# Side-chain swaps in a minibinder against a cyclase family protein

The target was a bacterial cyclase family protein.

Target sequence: MQLNALAMATSAVLAFGSAPLHAQTWQMPPDNQRCPSKWGAADQRGSANMMKPESILRAAKLIKTGEVFELAAVLSPDPKEAFINANRVFNIYTTPALPVPNARVANEELIVSELGQIGTQFDAFAHQMWGDSFYNCFKLGDIGTRSGFKKLGVENVGSLMTRGVLIDVAGLKGVDMLPTSYNITPDDLQQAFA

Starting binder sequence: MEFVVIVEPSGTVTIIGNDNKRPAVVLFGEDGPSIFVVTAARTPDGRWYDDVQLLPPLDREELLRVIAERANEVRRRVS

The predicted pose of the binder on its target:
């Protein structure tokens, strides 16, 4: 129950869909204006570099009840249960052991899946590029391979632990849930911060 | 409202309680920059779903624009 307000409060997140990022005449700044990152030319973590041990220690002081809420969706290979990008690959194959009386045996499952866009996901910088360029001027020709991106993956970011701040646009508008047709604006977000 | 948020590379978001028990969008920074944005939404069949995006360094104006655009994209996925 403790997350009943989540849906009302959590529609305040930004995404670019399949449409190109450019609206009107915007263009990516030249490499010499946007790179290297302030964390150096080799950086793959972006703003995650701002999380430091002291940040974590301050966040830990916010714990009062100790209740834990998890926001992840349980993924299913059943196409009838797909709710995001139903054409994506996610399959689970069971390889159970044969039961043996009075013996411990192990079961296994094989997952064949895309890494993202199938539900709950974490988008690191390899997920999006403009032209052939990524965060910190990594280039597709240098990092894209047939066996995966060799840079800018989530394994270079790791787990994050920090202070969270709610941006409650639904509460700002006095409703339990924003209508699906409503587009959240930067002004909505600025007012909800207040 | 503030709380502890943990994000795993899988996209799993864990919130560790404070008095308010509300879900979160994570902003961290002394003067407004954020590390990542979490969108959490409820699917039509009642499941929770979250989408996490790592952020490059952004000023406040860019941050608000990026957050709004991502929130609208995620909401369209579950509608």
């Amino acid at each position: 129950m403790q997350l009943n307000a989540l849906a009302m409060a959590t529609s305040a997140v930004l995404a670019f869909g399949s449409a190109p990022l450019h609206a009107q005449t915007w263009q990516m700044p030249p490499d010499n204006q946007r790179c290297p990152s302030k964390w150096g030319a080799a950086d793959q973590r972006g703003s995650a570099n701002m999380m430091k041990p002291e940040s974590i220690l301050r966040a830990a002081k916010l714990i009062k009840t100790g209740e834990v809420f998890e926001l992840a969706a349980v993924l299913s290979p059943d196409p009838k249960e797909a709710f995001i990008n139903a054409n994506r690959v996610f399959n689970i194959y069971t390889t159970p052991a044969l039961p043996v009386p009075n013996a411990r045996v192990a079961n296994e499952e094989l997952i064949v899946s895309e890494l993202g866009q199938i539900g709950t996901q974490f988008d690191a910088f390899a997920h999006q590029m403009w032209g052939d360029s990524f965060y910190n001027c990594f280039k597709l020709g240098d990092i894209g391979t047939r066996s995966g991106f060799k840079k800018l993956g989530v394994e270079n970011v790791g787990s994050l632990m920090t202070r969270g701040v709610l941006i409650d646009v639904a509460g700002l508008k006095g409703v339990d849930m924003l209508p699906t047709s409503y587009n959240i604006t930067p002004d909505d977000l600025q007012q909800a911060f207040a | 409202m503030e709380f502890v948020v943990i994000v795993e590379p899988s996209g799993t978001v864990t919130i560790i309680g404070n008095d308010n028990k509300r879900p979160a969008v994570v902003l961290f920074g002394e003067d407004g920059p954020s590390i990542f944005v979490v969108t959490a939404a409820r699917t039509p069949d009642g499941r929770w779903y979250d989408d996490v995006q790592l952020l490059p360094p952004l000023d406040r104006e860019e941050l608000l624009r990026v957050i709004a655009e991502r929130a609208n994209e995620v909401r369209r996925r579950v509608s």

All structures and changes in binding described here were computed, not measured.

## The first strand, nearby loops and the helix

The starting design served as the first template, the best design so far against which each candidate was compared. Candidate 1 was Phe3Ser + Val26Met. In the binder's first strand, Phe3 lay against target Gly164, Val165 and Leu166, while Val26, in its third strand, grazed target Val165. With both swaps in, the binder was predicted to bind much like the template. Ser3 lost the ring's contacts but kept the backbone hydrogen bond to target Gly164, and Met26 made only glancing contact. Backbone pairing may have mattered more here than the ring.

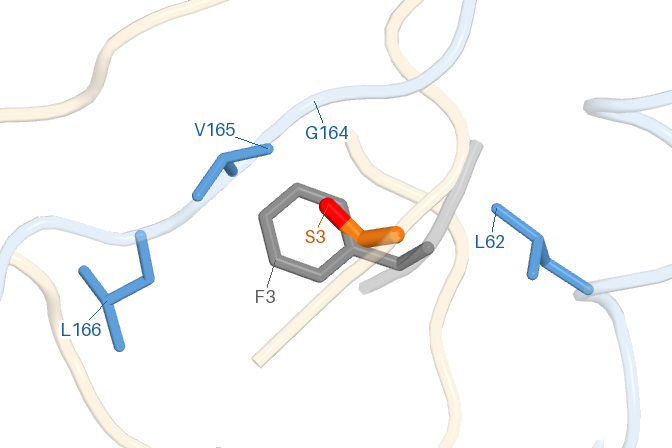
Phe3Ser near target Leu62, Gly164, Val165 and Leu166, with the old side chain gray, the new one orange and target residues blue. In every panel, a dashed line is a polar contact in that particular model; a bond that most other predictions lack is treated as absent in the text.

Candidate 2, Arg75Met, replaced a helix residue that hydrogen-bonded to the backbone of target Leu178, Pro179 and Tyr182. The swap was expected to leave binding about as it was. The pose shifted, and methionine rested against target Leu178 and Thr180, perhaps offsetting the lost bonds.

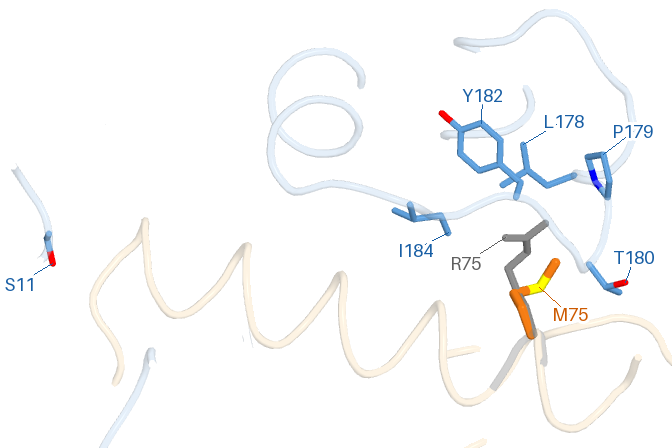
Arg75Met beside target Leu178, Pro179, Thr180 and Tyr182.

Candidate 3, Ser10Asp, altered a binder loop that only brushed target Thr120, Gln121 and Phe122. For predicted binding, the swap was neutral. Aspartate stayed equally peripheral, probably leaving its charge in water.

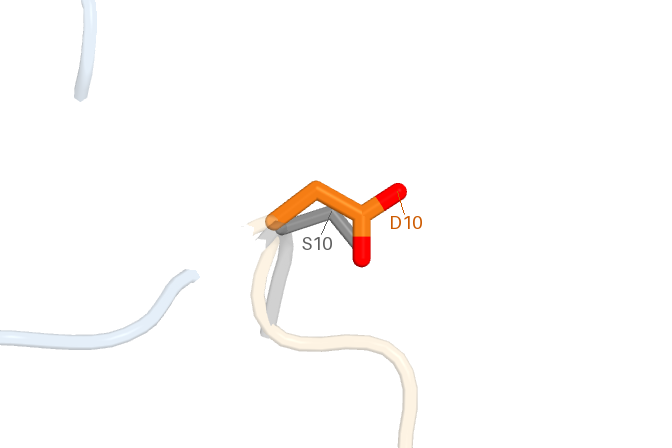
Ser10Asp, with no target residue near enough to be drawn.

Candidate 4, Asp19Asn, removed the charge from a loop residue with no steady target contact. In the model, this variant looked neither better nor worse than the template. Asparagine merely skimmed target Phe69, and the charge appeared dispensable.

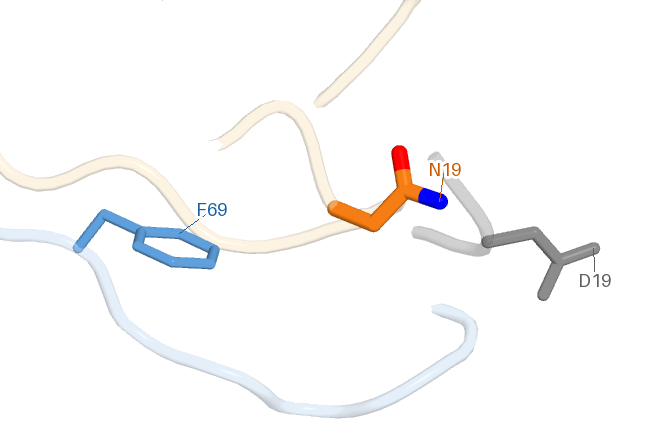
Asp19Asn near target Phe69, with the old binder laid onto the new pose.

## The third strand and the surrounding interface

Candidate 5, Phe28Ala, shortened a third-strand residue that had only slight contact with target Thr162. The predicted outcome was a gain of affinity, and this candidate became the template. The pose shifted, leaving alanine in light contact with target Thr162, Arg163 and Gly164. Binder Val7 and Leu54 gained contacts with target Leu160 and Ala48, respectively, although some others were lost. The bulky ring had plausibly kept the binder from settling against this target strand.

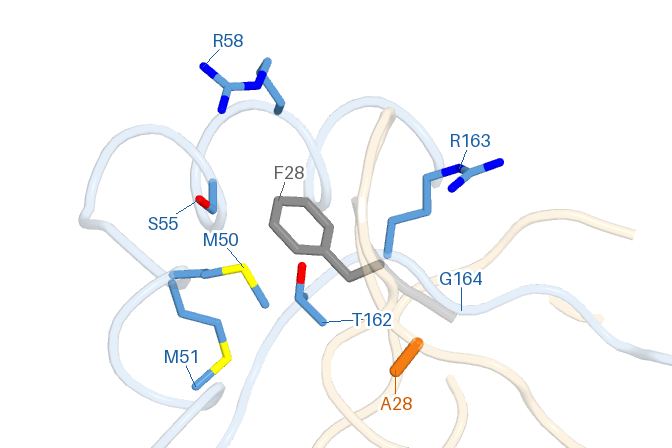
Phe28Ala among target Met50, Met51, Thr162, Arg163 and Gly164.

Candidate 6, Asp19Glu, lengthened a loop residue that now grazed target Glu67. When the swap was applied, computed binding stayed flat. Glutamate found no steady partner, which may explain why its extra reach made little difference.

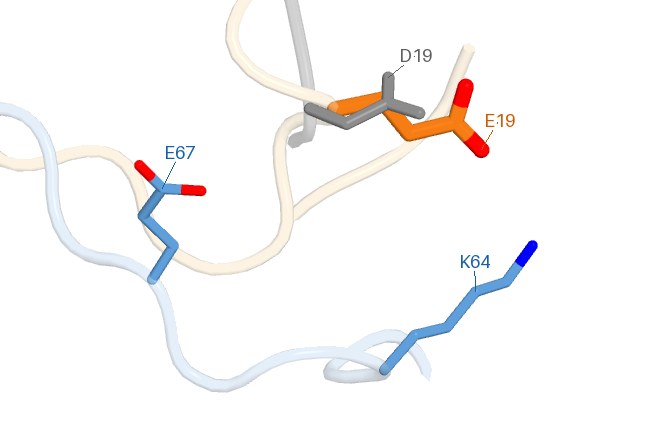
Asp19Glu near target Lys64 and Glu67.

Candidate 7 combined two loop swaps, Pro9Val + Leu58Val. Pro9 sat against target Val154 and Gly158, whereas Leu58 had no consistent contact. With the pair swapped in, the design ended up a weaker predicted binder. Val9 kept proline's partners and Val58 reached target Met1, but binder Glu8 lost its hydrogen bond to target Ser159. Proline's rigid ring may have held that turn in shape, although the effects of the two swaps could not be separated.

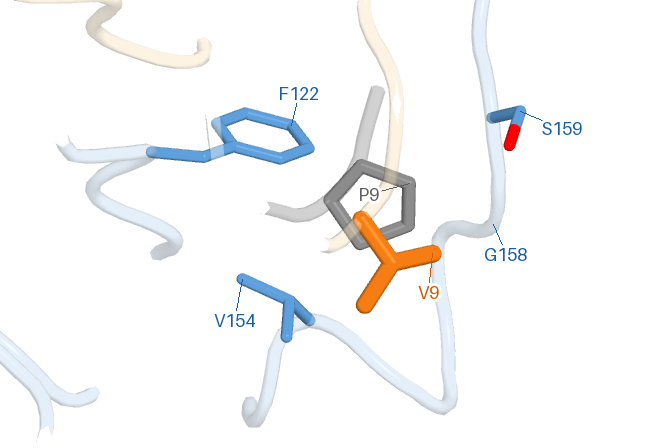
Pro9Val beside target Phe122, Val154, Gly158 and Ser159.

## The helix and the opening hairpin

Candidate 8 was Asn72Glu + Ser79Ala. In the binder's helix, Asn72 touched target Asn183 and Ile184 and hydrogen-bonded to the latter's backbone, while the terminal Ser79 met target Thr180. The pair was expected to weaken binding. Glu72 retained only a faint contact with target Asn183, and Ala79 had no steady partner. Unlike asparagine, a charged glutamate side chain cannot donate a hydrogen bond, a plausible cause of the loss, though Ser79Ala may have contributed.

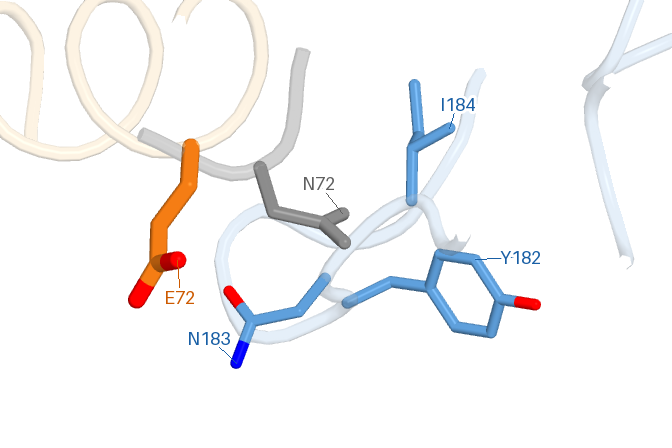
Asn72Glu beside target Tyr182, Asn183 and Ile184.

Candidate 9, Arg70His, replaced a helix residue that formed a salt bridge with target Asp123. For binding to the target, the swap was modelled as neutral. The shorter histidine made no lasting contact, suggesting that the bridge had offered little net benefit, as is common when water competes for the charges.

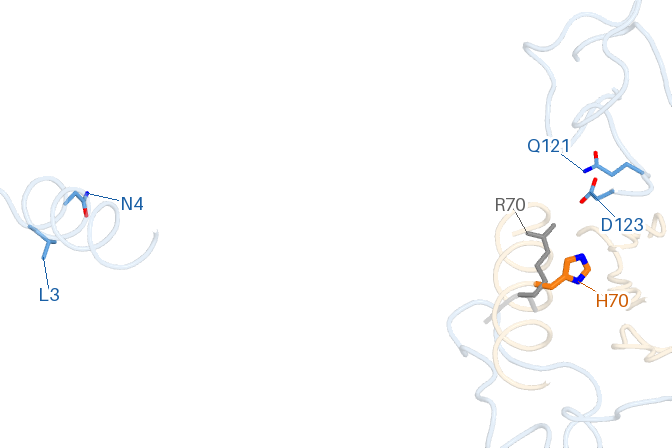
Arg70His near target Gln121 and Asp123.

Candidate 10 was Pro9Val + Ile16Tyr. The loop proline contacted target Val154 and Gly158, and Ile16, in the binder's second strand, leaned on target Ile63. This variant looked like a worse binder than the template in the prediction. Val9 kept the same partners and Tyr16 added target Val68, but binder Val5 lost its packing against target Thr162 and Gly164. Both candidates containing Pro9Val had thus fared worse, which cast suspicion on that swap without isolating it.

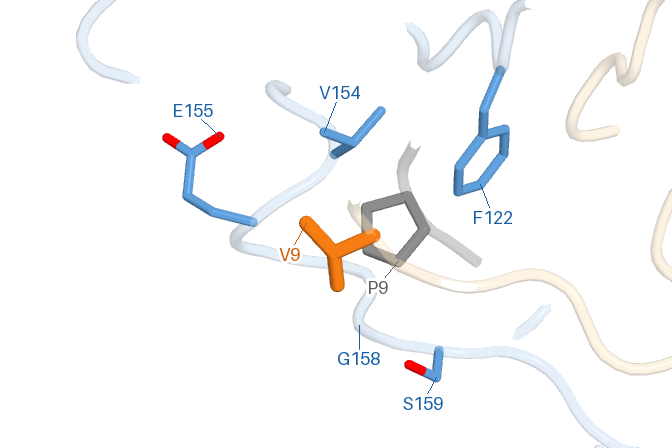
Pro9Val among target Phe122, Val154, Glu155, Gly158 and Ser159.

## The fifth strand

Candidate 11 was Asp50Thr. This fifth-strand aspartate touched target Leu71, hydrogen-bonded to target Thr120 and paired through its backbone with target Gln121. The prediction was a gain of affinity, so the swap joined Phe28Ala in the template. Threonine gave up target Thr120 but kept the other contacts, adding a hydrogen bond to the backbone of target Leu71 and backbone pairing with target Gly119. Its branched side chain favors strand geometry and is easier to bury than a charge, and either property could have helped.

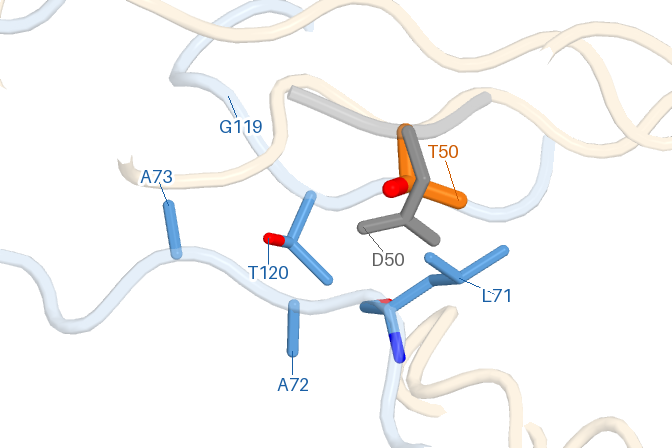
Asp50Thr among target Leu71, Ala72, Ala73, Gly119 and Thr120.

## The loop after the second strand

Candidate 12, Asn18Ile, changed a loop residue in marginal contact with target Glu67. When it was applied, predicted binding went down. Isoleucine reached target Leu166, but binder Arg22 and Tyr49 lost packing against target Asp176 and Gln121, respectively. Asparagine tolerates turn conformations that isoleucine resists, so strain may have outweighed the new contact.

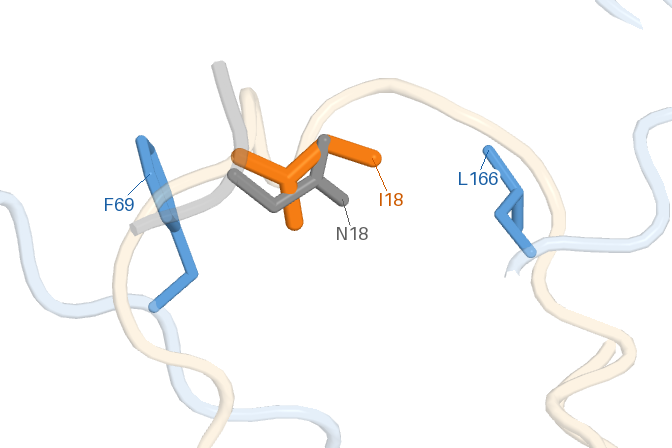
Asn18Ile near target Phe69 and Leu166.

Candidate 13 was Asp19Glu + Asn20Ile, in the same loop. Asp19 brushed target Glu67, while Asn20 touched target Leu166 and hydrogen-bonded to target Asp168. With both swapped in, the design ended up a stronger predicted binder and became the template. Glu19 lay against target Phe69, and Ile20 gave up the hydrogen bond but stayed on target Leu166, where binder Met1 and Ala24 also gained packing. A more hydrophobic cluster there was a likely explanation. Asp19Glu alone had been neutral in an earlier template, hinting at Ile20 or the combination, but Asn20Ile was never tried alone.

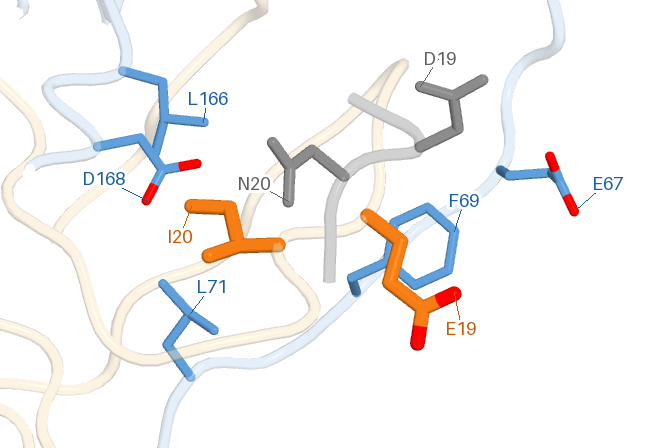
Asp19Glu + Asn20Ile among target Glu67, Phe69, Leu71, Leu166 and Asp168.

## The patch around target Phe193

Candidate 14, Arg60Glu, reversed the charge of a helix residue resting on target Phe193. It was expected to leave binding essentially unchanged and was not carried forward. Glutamate instead hydrogen-bonded to target Gln190, apparently an even trade.

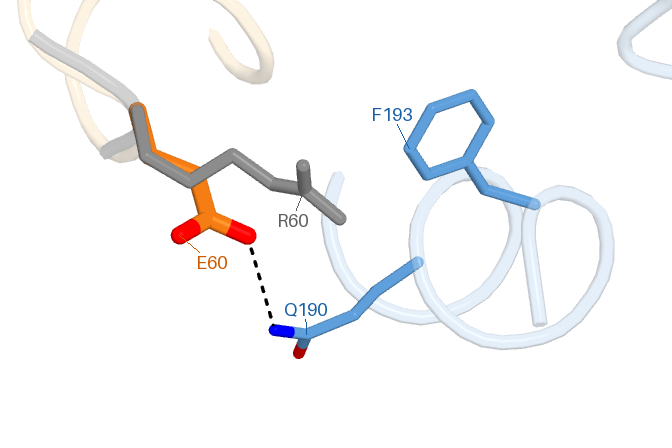
Arg60Glu near target Gln190 and Phe193.

Candidate 15, Leu27Val, trimmed a third-strand residue that paired with the backbone of target Val165 and contacted target Ile167 and Phe193. For computed binding, the swap was neutral, and the template kept leucine. Valine preserved all these interactions, suggesting that either aliphatic side chain sufficed.

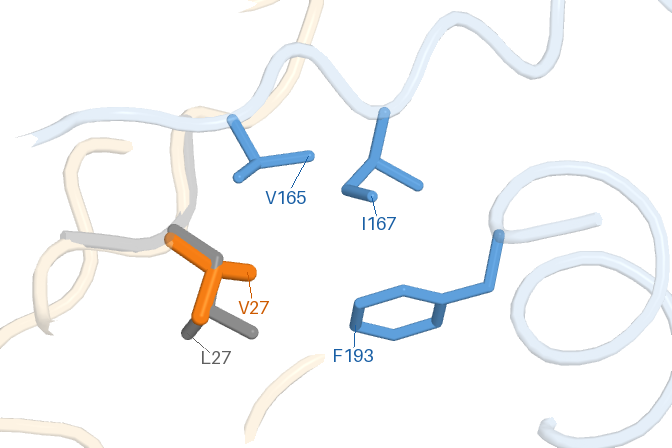
Leu27Val beside target Val165, Ile167 and Phe193.

## The interface as a whole

The best design was candidate 13, carrying Asp19Glu + Asn20Ile + Phe28Ala + Asp50Thr. Its interface was modelled with confidence, and it was predicted to bind far better than the starting design.

Final binder sequence: MEFVVIVEPSGTVTIIGNEIKRPAVVLAGEDGPSIFVVTAARTPDGRWYTDVQLLPPLDREELLRVIAERANEVRRRVS

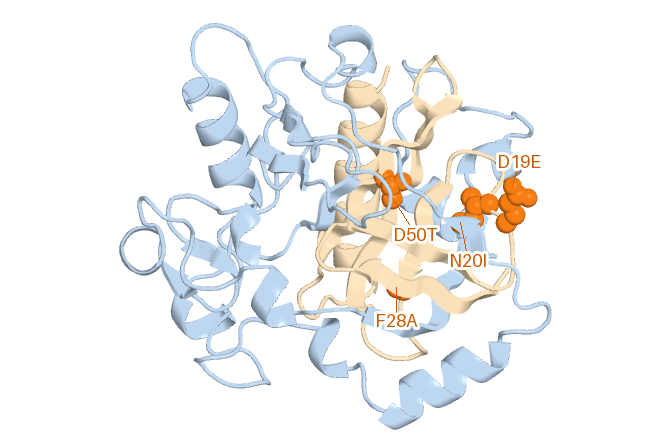
The whole final complex, with the target pale blue, the binder pale orange and side chains that differ from the start as orange spheres.

The predictions favored a binder that paired its backbone with target segments 67–71, 119–123 and 160–167. Hydrophobic binder residues supported this framework, including Val4, Ile35, Phe36 and Leu54, although these were never varied. Among the binder positions tested, the predictions favored small alanine at 28, uncharged threonine at 50, and isoleucine at 20 together with glutamate at 19. Position 27 accepted leucine or valine, and the arginines at 60, 70 and 75 were individually replaceable.

They disfavored a bulky ring at binder position 28, aspartate at 50 and isoleucine at 18. Less certainly, because the evidence came from paired swaps, they favored keeping the binder's rigid Pro9 and hydrogen-bonding Asn72.